# A minibinder on the surface of pyridoxal kinase

The surface covered on this clostridial pyridoxal kinase consists of the start of a helix and a neighbouring pair of strands joined by a glycine-rich turn. It offers exposed backbone, aromatic rings and several glutamates. A 76-residue minibinder lies across it, using its second and third helices. All structures and outcomes here come from computational prediction, and none from experiment.

Target sequence: MKRMLLIHDLCSVGKAAMMNMIPVLSVMGIEVCPLPTMLLSTHTGGFGKPEILPVPGNYLKESLRHFQRENITFDCVFVGYLGNVPMVETVLELLKTGPAPFVICDPIMGDHGKYYSNFDDSYREALCALLGEADLLLPNLTEAALLSGVPYEEGMTGEGLHAIVSRLCEMGMKKGIITGTNVGEHRIGMAIVEGGFVEQYTETEVLYQSHGTGDLFDAVLAGAILKGATLKEAAFQAHNFVAACLQEKAGQAGNERDGLPFEQLLGKLV

Starting binder: GKVDKKEIEEAIRLLKKAVKESAKNLGDDLNTLHYGQAKHFIKRFEKALKEGDEEELKEALKYGQLLIESHERSLQ

Co-folded model of the target and the binder:
């Protein structure tokens, strides 16, 4: 059984981050070992202002030292939401000790061409140092543009996408999946990057919005890779699962803030 | 192992062909993506050959062939 160290935030309500990833990965046969960066009462989309408790970086460092003393090893480290520059620096130090042979990083910092309200250029600069430590980077288009320094344009493809990928590879990106590329009428795209080669895919978009799509995509993707899927196979499995969850949600009376009904669909991952 | 020079030369030839074919319509987003990548891989091969970097030549050949195949599919 593959073992993952999951570095991410933990939301009590709203089905985001760890609360989406742990059950998905577990059903896929992955042992998930959570190492939270931050505790939140809810996610930030639709519940007002959450109560937030940042986890001290020393807890993460001391936890890793404990694992090393007890000869606990991991097949993968997944890095999601870090929240502040000191935590990015802590995780960078942690990754440099070589805790696993495979590192996946979702460089969460923005969407729709903008930073999330709590982030700025100093956070972006800190995240840039993680590019060389990740074997697989999972940015959305906004995050890819921000990390690369190439100006953002909605649904970028062609020359702009090539410029983003070229720059990220120069900065140390090995493999990547950039979501939100080549967006058009009822279409949503992703660019899969491996060894400097970029292939872009588009699928029919499910026209429904919900929180937690990125976390579910990440979980299915990472689980599929750890089970031996190619990057392309894993990306499509992740996309298809999220699309199924969005379709199920769209058929229900419910609030976007409540997240996706992935629990009813977990059987599709067995 | 040493990469076959004939394979490298053929890959460079096909990439140069992809540059010319893509350049016929740089208003098309797929063509501009292939144009940029093909030019990049040509430079990548040239650098690796100059430096004698056999591992880089192997990587460039592997992924350059995927680009060549992707471009050829787009012409159909």
């Amino acid at each position: 059984m593959k073992r993952m160290l999951l570095i991410h935030d933990l939301c009590s309500v709203g089905k985001a981050a760890m609360m989406n990833m742990i059950p998905v990965l577990s059903v896929m046969g992955i042992e998930v070992c959570p190492l939270p960066t931050m505790l939140l009462s809810t996610h930030t989309g639709g519940f007002g202002k959450p109560e937030i408790l940042p986890v001290p970086g020393n807890y993460l460092k001391e936890s890793l030292r404990h694992f090393q003393r007890e000869n606990i090893t991991f097949d993968c480290v997944f890095v999601g939401y870090l929240g502040n520059v000191p935590m990015v620096e802590t995780v960078l130090e942690l990754l440099k000790t070589g805790p696993a042979p495979f590192v996946i990083c979702d460089p969460i910092m923005g969407d729709h061409g903008k930073y999330y309200s709590n982030f700025d250029d100093s956070y972006r600069e800190a995240l840039c140092a993680l590019l060389g430590e990740a074997d697989l980077l999972l940015p959305n288009l906004t995050e890819a543009a921000l990390l690369s320094g190439v100006p953002y344009e909605e649904g970028m493809t062609g020359e702009g996408l090539h410029a983003i990928v070229s720059r990220l590879c120069e900065m140390g990106m090995k493999k990547g999946i950039i979501t939100g590329t080549n967006v058009g009428e009822h279409r949503i795209g992703m660019a899969i990057v491996e060894g400097g080669f970029v292939e872009q895919y588009t699928e029919t978009e499910v026209l429904y919005q919900s929180h937690g799509t990125g976390d579910l995509f990440d979980a299915v993707l990472a689980g599929a890779i750890l089970k031996g899927a190619t990057l392309k196979e894993a990306a499509f499995q992740a996309h298809n699962f999220v699309a199924a969850c969005l379709q199920e949600k769209a058929g229900q009376a419910g609030n976007e803030r409540d997240g996706l009904p992935f629990e009813q669909l977990l059987g599709k991952l067995v | 192992g040493k990469v076959d020079k004939k394979e490298i030369e053929e890959a460079i030839r096909l990439l140069k062909k992809a540059v010319k074919e893509s350049a016929k319509n740089l208003g098309d987003d797929l063509n501009t993506l292939h144009y940029g990548q093909a030019k990049h891989f040509i430079k990548r091969f040239e650098k690796a050959l100059k430096e004698g970097d056999e591992e880089e030549l192997k990587e460039a050949l592997k992924y350059g062939q995927l680009l060549i195949e992707s471009h050829e599919r787009s012409l159909q």

Each trial makes one mutation in the incumbent, the best design so far.

## Helix 2 across the site

The first trial puts serine in place of the binder's Thr32 and is predicted to boost binding. Threonine packs against the target's Gly158 and hydrogen-bonds to the backbone of Glu159, whereas serine hydrogen-bonds to the backbone of both. Shedding a methyl group probably lets the hydroxyl settle closer to the start of the target helix. Ser32 is carried forward.

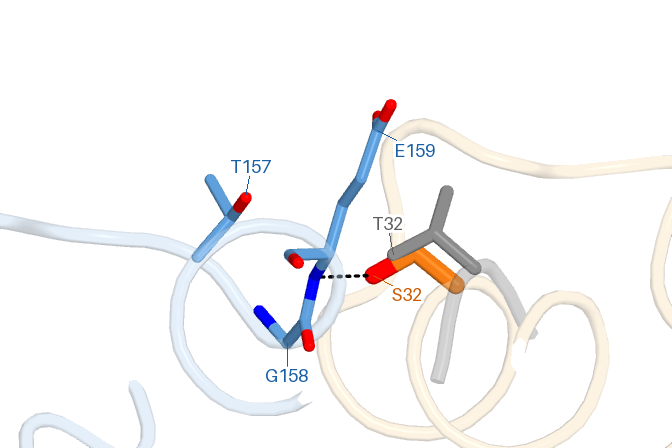
Serine (orange) in place of Thr32 (gray), with target residues Thr157, Gly158 and Glu159 in blue. The close-ups each come from a single predicted structure, whose polar contacts are dashed; the text follows the consensus of the predictions, so the two can differ.

Tyrosine in place of the binder's Phe41 is predicted to diminish binding sharply. Phenylalanine rests on the target's Gly196 and Phe197, but the variant cannot be placed reliably on the target. The added hydroxyl may find neither room nor a polar partner.

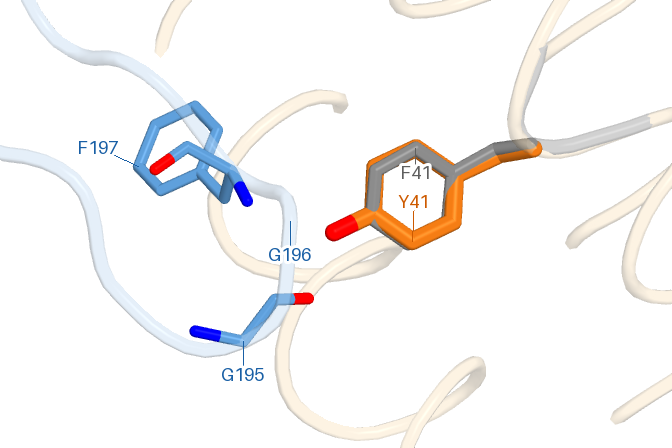
Tyrosine in place of Phe41, overlaid on the incumbent's pose near target Gly196 and Phe197.

A large predicted loss of binding follows from tyrosine in place of the binder's Leu33. Leucine packs against the target's Gly158 and His162, and with tyrosine no dependable binding arrangement emerges. A long, rigid ring may be too much for this space.

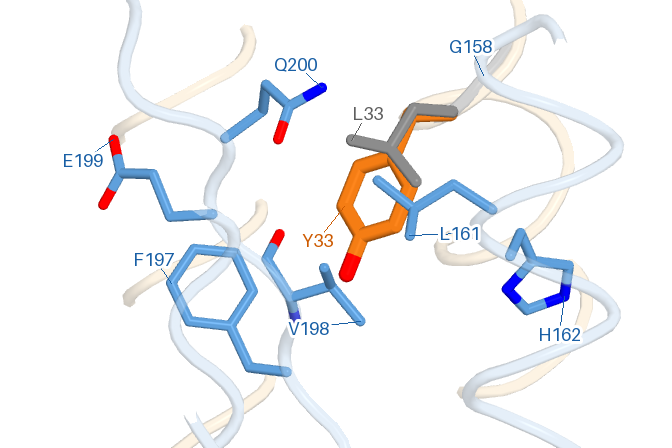
Tyrosine in place of Leu33, overlaid on the incumbent's pose near target Gly158, His162 and Val198.

## The turn and strand around the target's Phe197

Glutamine in place of the binder's Tyr63, on helix 3, is predicted to diminish binding greatly. Tyrosine hydrogen-bonds to the target's Glu194 while packing on Glu194, Gly195 and Phe197. Glutamine can also donate a hydrogen bond, but lacks the broad, flat face, which may be why its complex is uncertain.

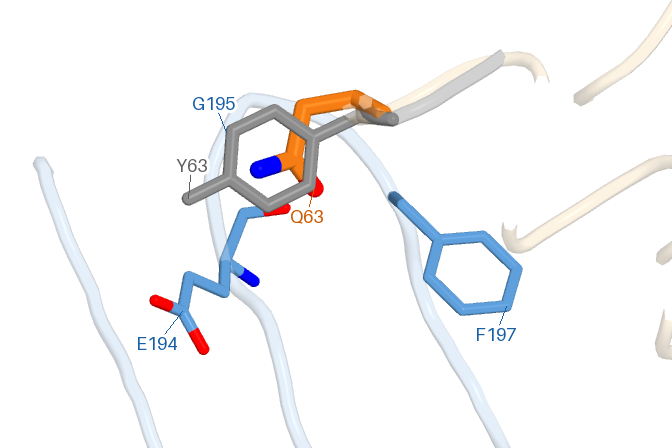
Glutamine in place of Tyr63, overlaid on the incumbent's pose near target Glu194, Gly195 and Phe197.

With methionine in place of Tyr63, predicted binding also falls steeply. The model settles on no clear complex, suggesting that a flexible hydrophobic chain cannot substitute for tyrosine's packing and its bond to Glu194.

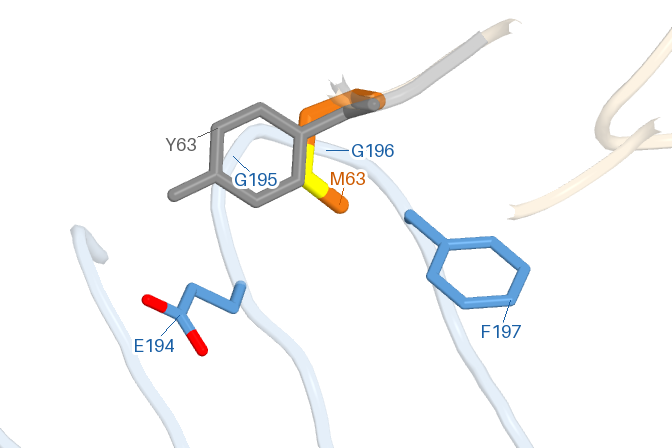
Methionine in place of Tyr63, overlaid on the incumbent's pose near target Glu194 to Phe197.

Valine in place of the binder's Phe41 is predicted to diminish binding severely. The binder's position becomes uncertain. Valine is short and less comfortable in a helix, and probably cannot reach across the target's Gly196 and Phe197.

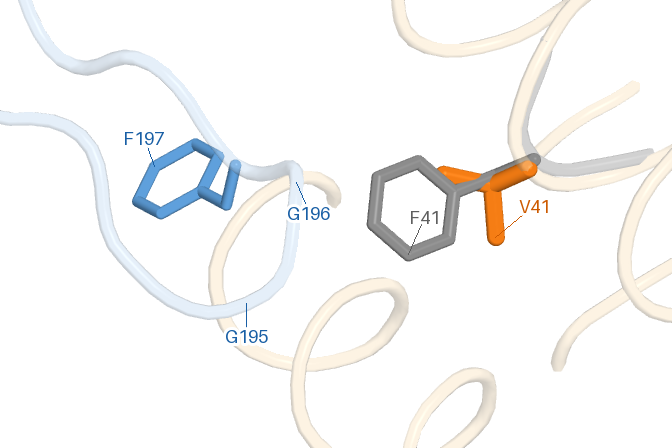
Valine in place of Phe41, overlaid on the incumbent's pose near target Gly196 and Phe197.

Arginine in place of the binder's Ser70 brings a large drop in predicted binding. Serine fits against the target's Phe197 and hydrogen-bonds to Glu199, while the variant yields no trustworthy complex. Although arginine complements the glutamate's charge, it may crowd the spot, and the binder's Arg73 already supplies that salt bridge.

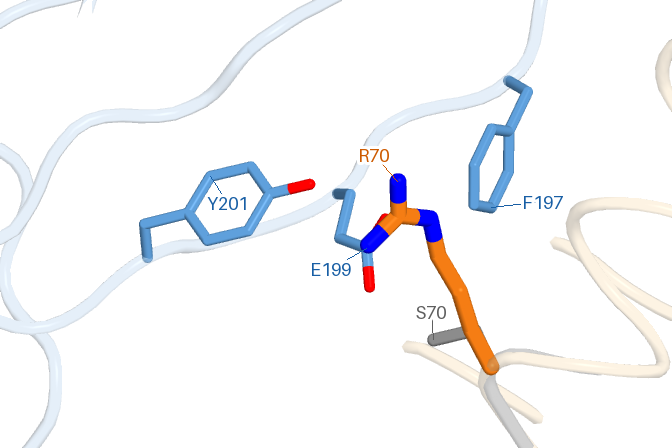
Arginine in place of Ser70, overlaid on the incumbent's pose near target Phe197, Glu199 and Tyr201.

For glutamate in place of the binder's Phe41, the prediction is much diminished binding. No arrangement is well supported. Pressing a carboxylate against the target's Gly196 and Phe197 would probably strip it of water without compensation.

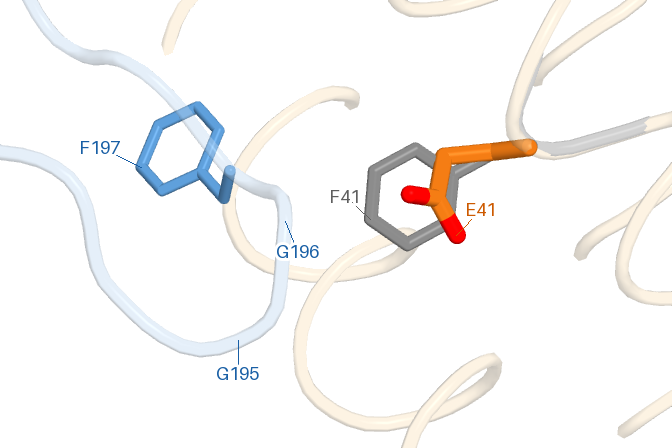
Glutamate in place of Phe41, overlaid on the incumbent's pose near target Gly196 and Phe197.

Alanine in place of Phe41 is likewise predicted to diminish binding greatly. The complex is again unresolved. Alanine suits a helix and adds neither bulk nor charge, so the missing ring is the likely cause.

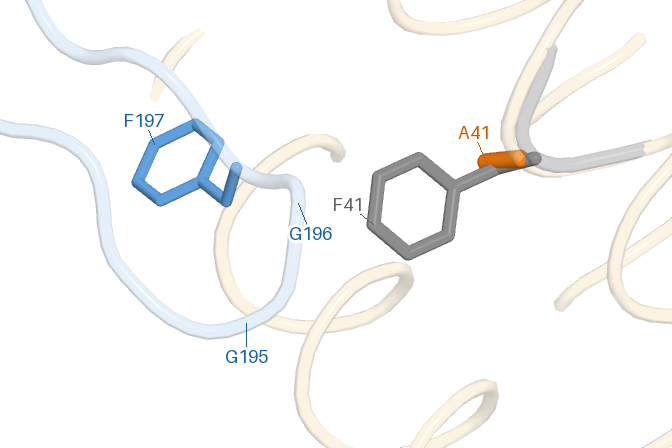
Alanine in place of Phe41, overlaid on the incumbent's pose near target Gly196 and Phe197.

Phenylalanine in place of the binder's Tyr63 is predicted to diminish binding markedly. The ring still packs on the target's Glu194, Gly195 and Phe197, but the hydrogen bond to Glu194 disappears, as does the one from the binder's Ser70 to Glu199. Together with the glutamine and methionine results, this suggests that the position needs both ring and hydroxyl.

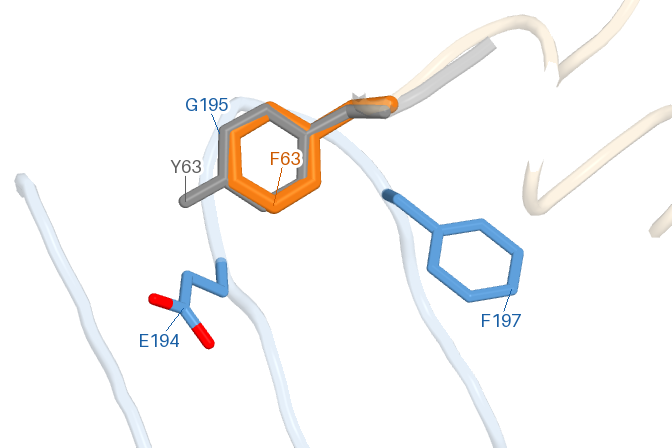
Phenylalanine in place of Tyr63, beside target Glu194, Gly195 and Phe197.

Predicted binding drops heavily with proline in place of the binder's Glu59. The glutamate only grazes the target's Gly195, so that contact hardly explains why the variant has no reliable placement. Proline lacks a backbone amide hydrogen and may distort helix 3, one turn before Tyr63.

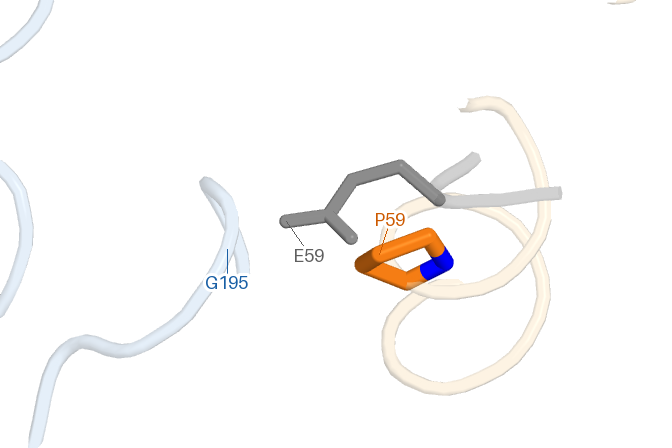
Proline in place of Glu59, overlaid on the incumbent's pose near target Gly195.

Leucine in place of the binder's Phe41 is predicted to diminish binding by a wide margin. Even this sizeable hydrophobic residue leaves the complex in doubt. Across the variants tried, the target's Gly196 and Phe197 appear to select a flat ring with no polar tip.

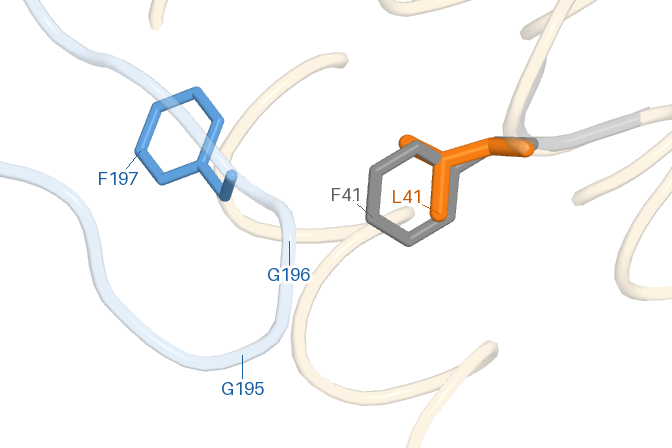
Leucine in place of Phe41, overlaid on the incumbent's pose near target Gly196 and Phe197.

## The target helix and the margins of the site

Alanine in place of the binder's Leu33 causes a large predicted loss of binding. Leucine's packing on the target's Gly158 and His162 gives way to an ill-defined complex. Since tyrosine also fares poorly, the space seems to call for a medium-sized hydrophobic side chain.

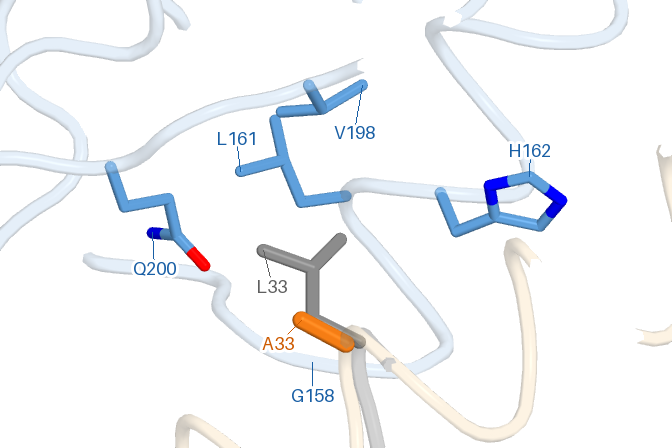
Alanine in place of Leu33, near target Gly158, Leu161 and His162.

Aspartate in place of the binder's Glu59 leaves predicted binding essentially unchanged. The shorter side chain gives up the faint touch on the target's Gly195 and makes no lasting contact. That touch seems dispensable, which supports a backbone explanation for the proline result. The incumbent keeps Glu59.

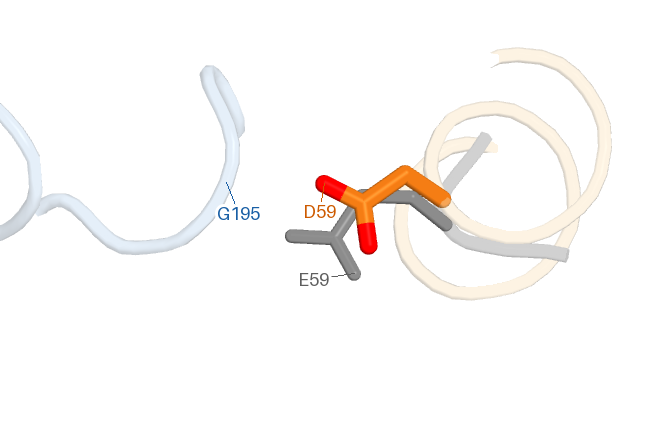
Aspartate in place of Glu59, near target Gly195.

Tyrosine in place of the binder's Gly36 is predicted to boost binding greatly. Glycine offers only a backbone hydrogen bond to the target's His162. Tyrosine instead packs on His162 and Glu159 and hydrogen-bonds to the glutamate. It probably fills vacant space, and replacing glycine may also steady helix 2. Tyr36 joins Ser32 in the incumbent.

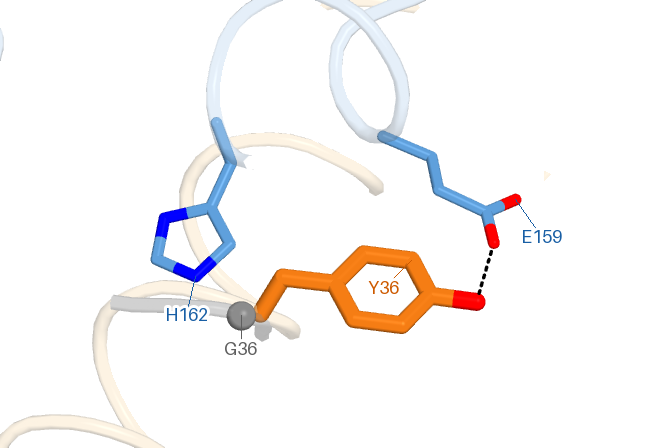
Tyrosine in place of Gly36, beside target Glu159 and His162.

Phenylalanine in place of the binder's Asp29 is predicted to boost binding. In the incumbent, aspartate only brushes the target's Met156, Thr157 and Gly158. Phenylalanine packs on all three and reaches Leu161, Val183 and Gln200. The gain plausibly comes from covering this largely nonpolar patch with a ring rather than a charge. Phe29 is kept.

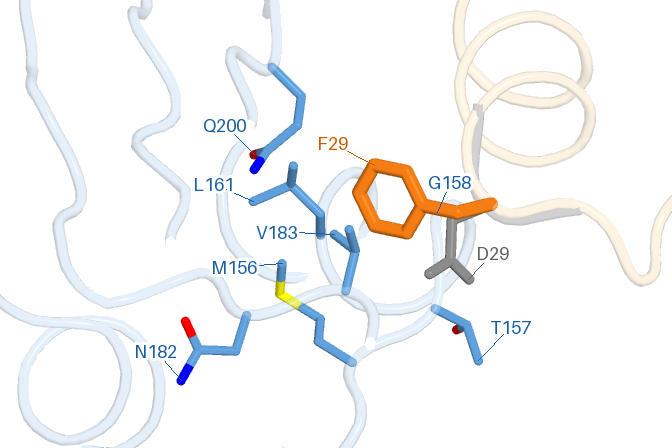
Phenylalanine in place of Asp29, among target Met156, Thr157, Gly158, Leu161, Val183 and Gln200.

## The interface as a whole

The best design combines Phe29, Ser32 and Tyr36, all on helix 2. It has a confidently modelled interface and is predicted to bind much better than the starting design.

Final binder: GKVDKKEIEEAIRLLKKAVKESAKNLGDFLNSLHYYQAKHFIKRFEKALKEGDEEELKEALKYGQLLIESHERSLQ

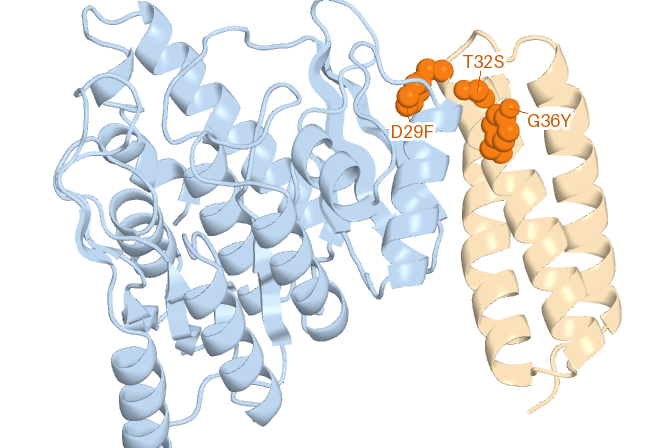
The final complex, with the target pale blue, the binder pale orange and the mutated side chains as orange spheres.

Along the target helix, the predictions favor a binder with a nonpolar ring at position 29, a small hydroxyl at 32 for the exposed backbone, leucine at 33, and tyrosine at 36 against Glu159 and His162.

Around the target's Phe197, they favor keeping the binder's Phe41, Tyr63 with its bond to Glu194, and the compact Ser70. The binder's Gln37 and Arg44 hydrogen-bond to target backbone, His40 packs on His162, Leu66 and Leu67 pack on Phe197, and Arg73 pairs with Glu199, although no trial tests these residues.

The predictions disfavor a much larger or smaller residue at 33, arginine at 70, proline at 59, and even close substitutes at 41 and 63. They reward added bulk where the binder makes little side-chain contact, with the closely fitted core left intact.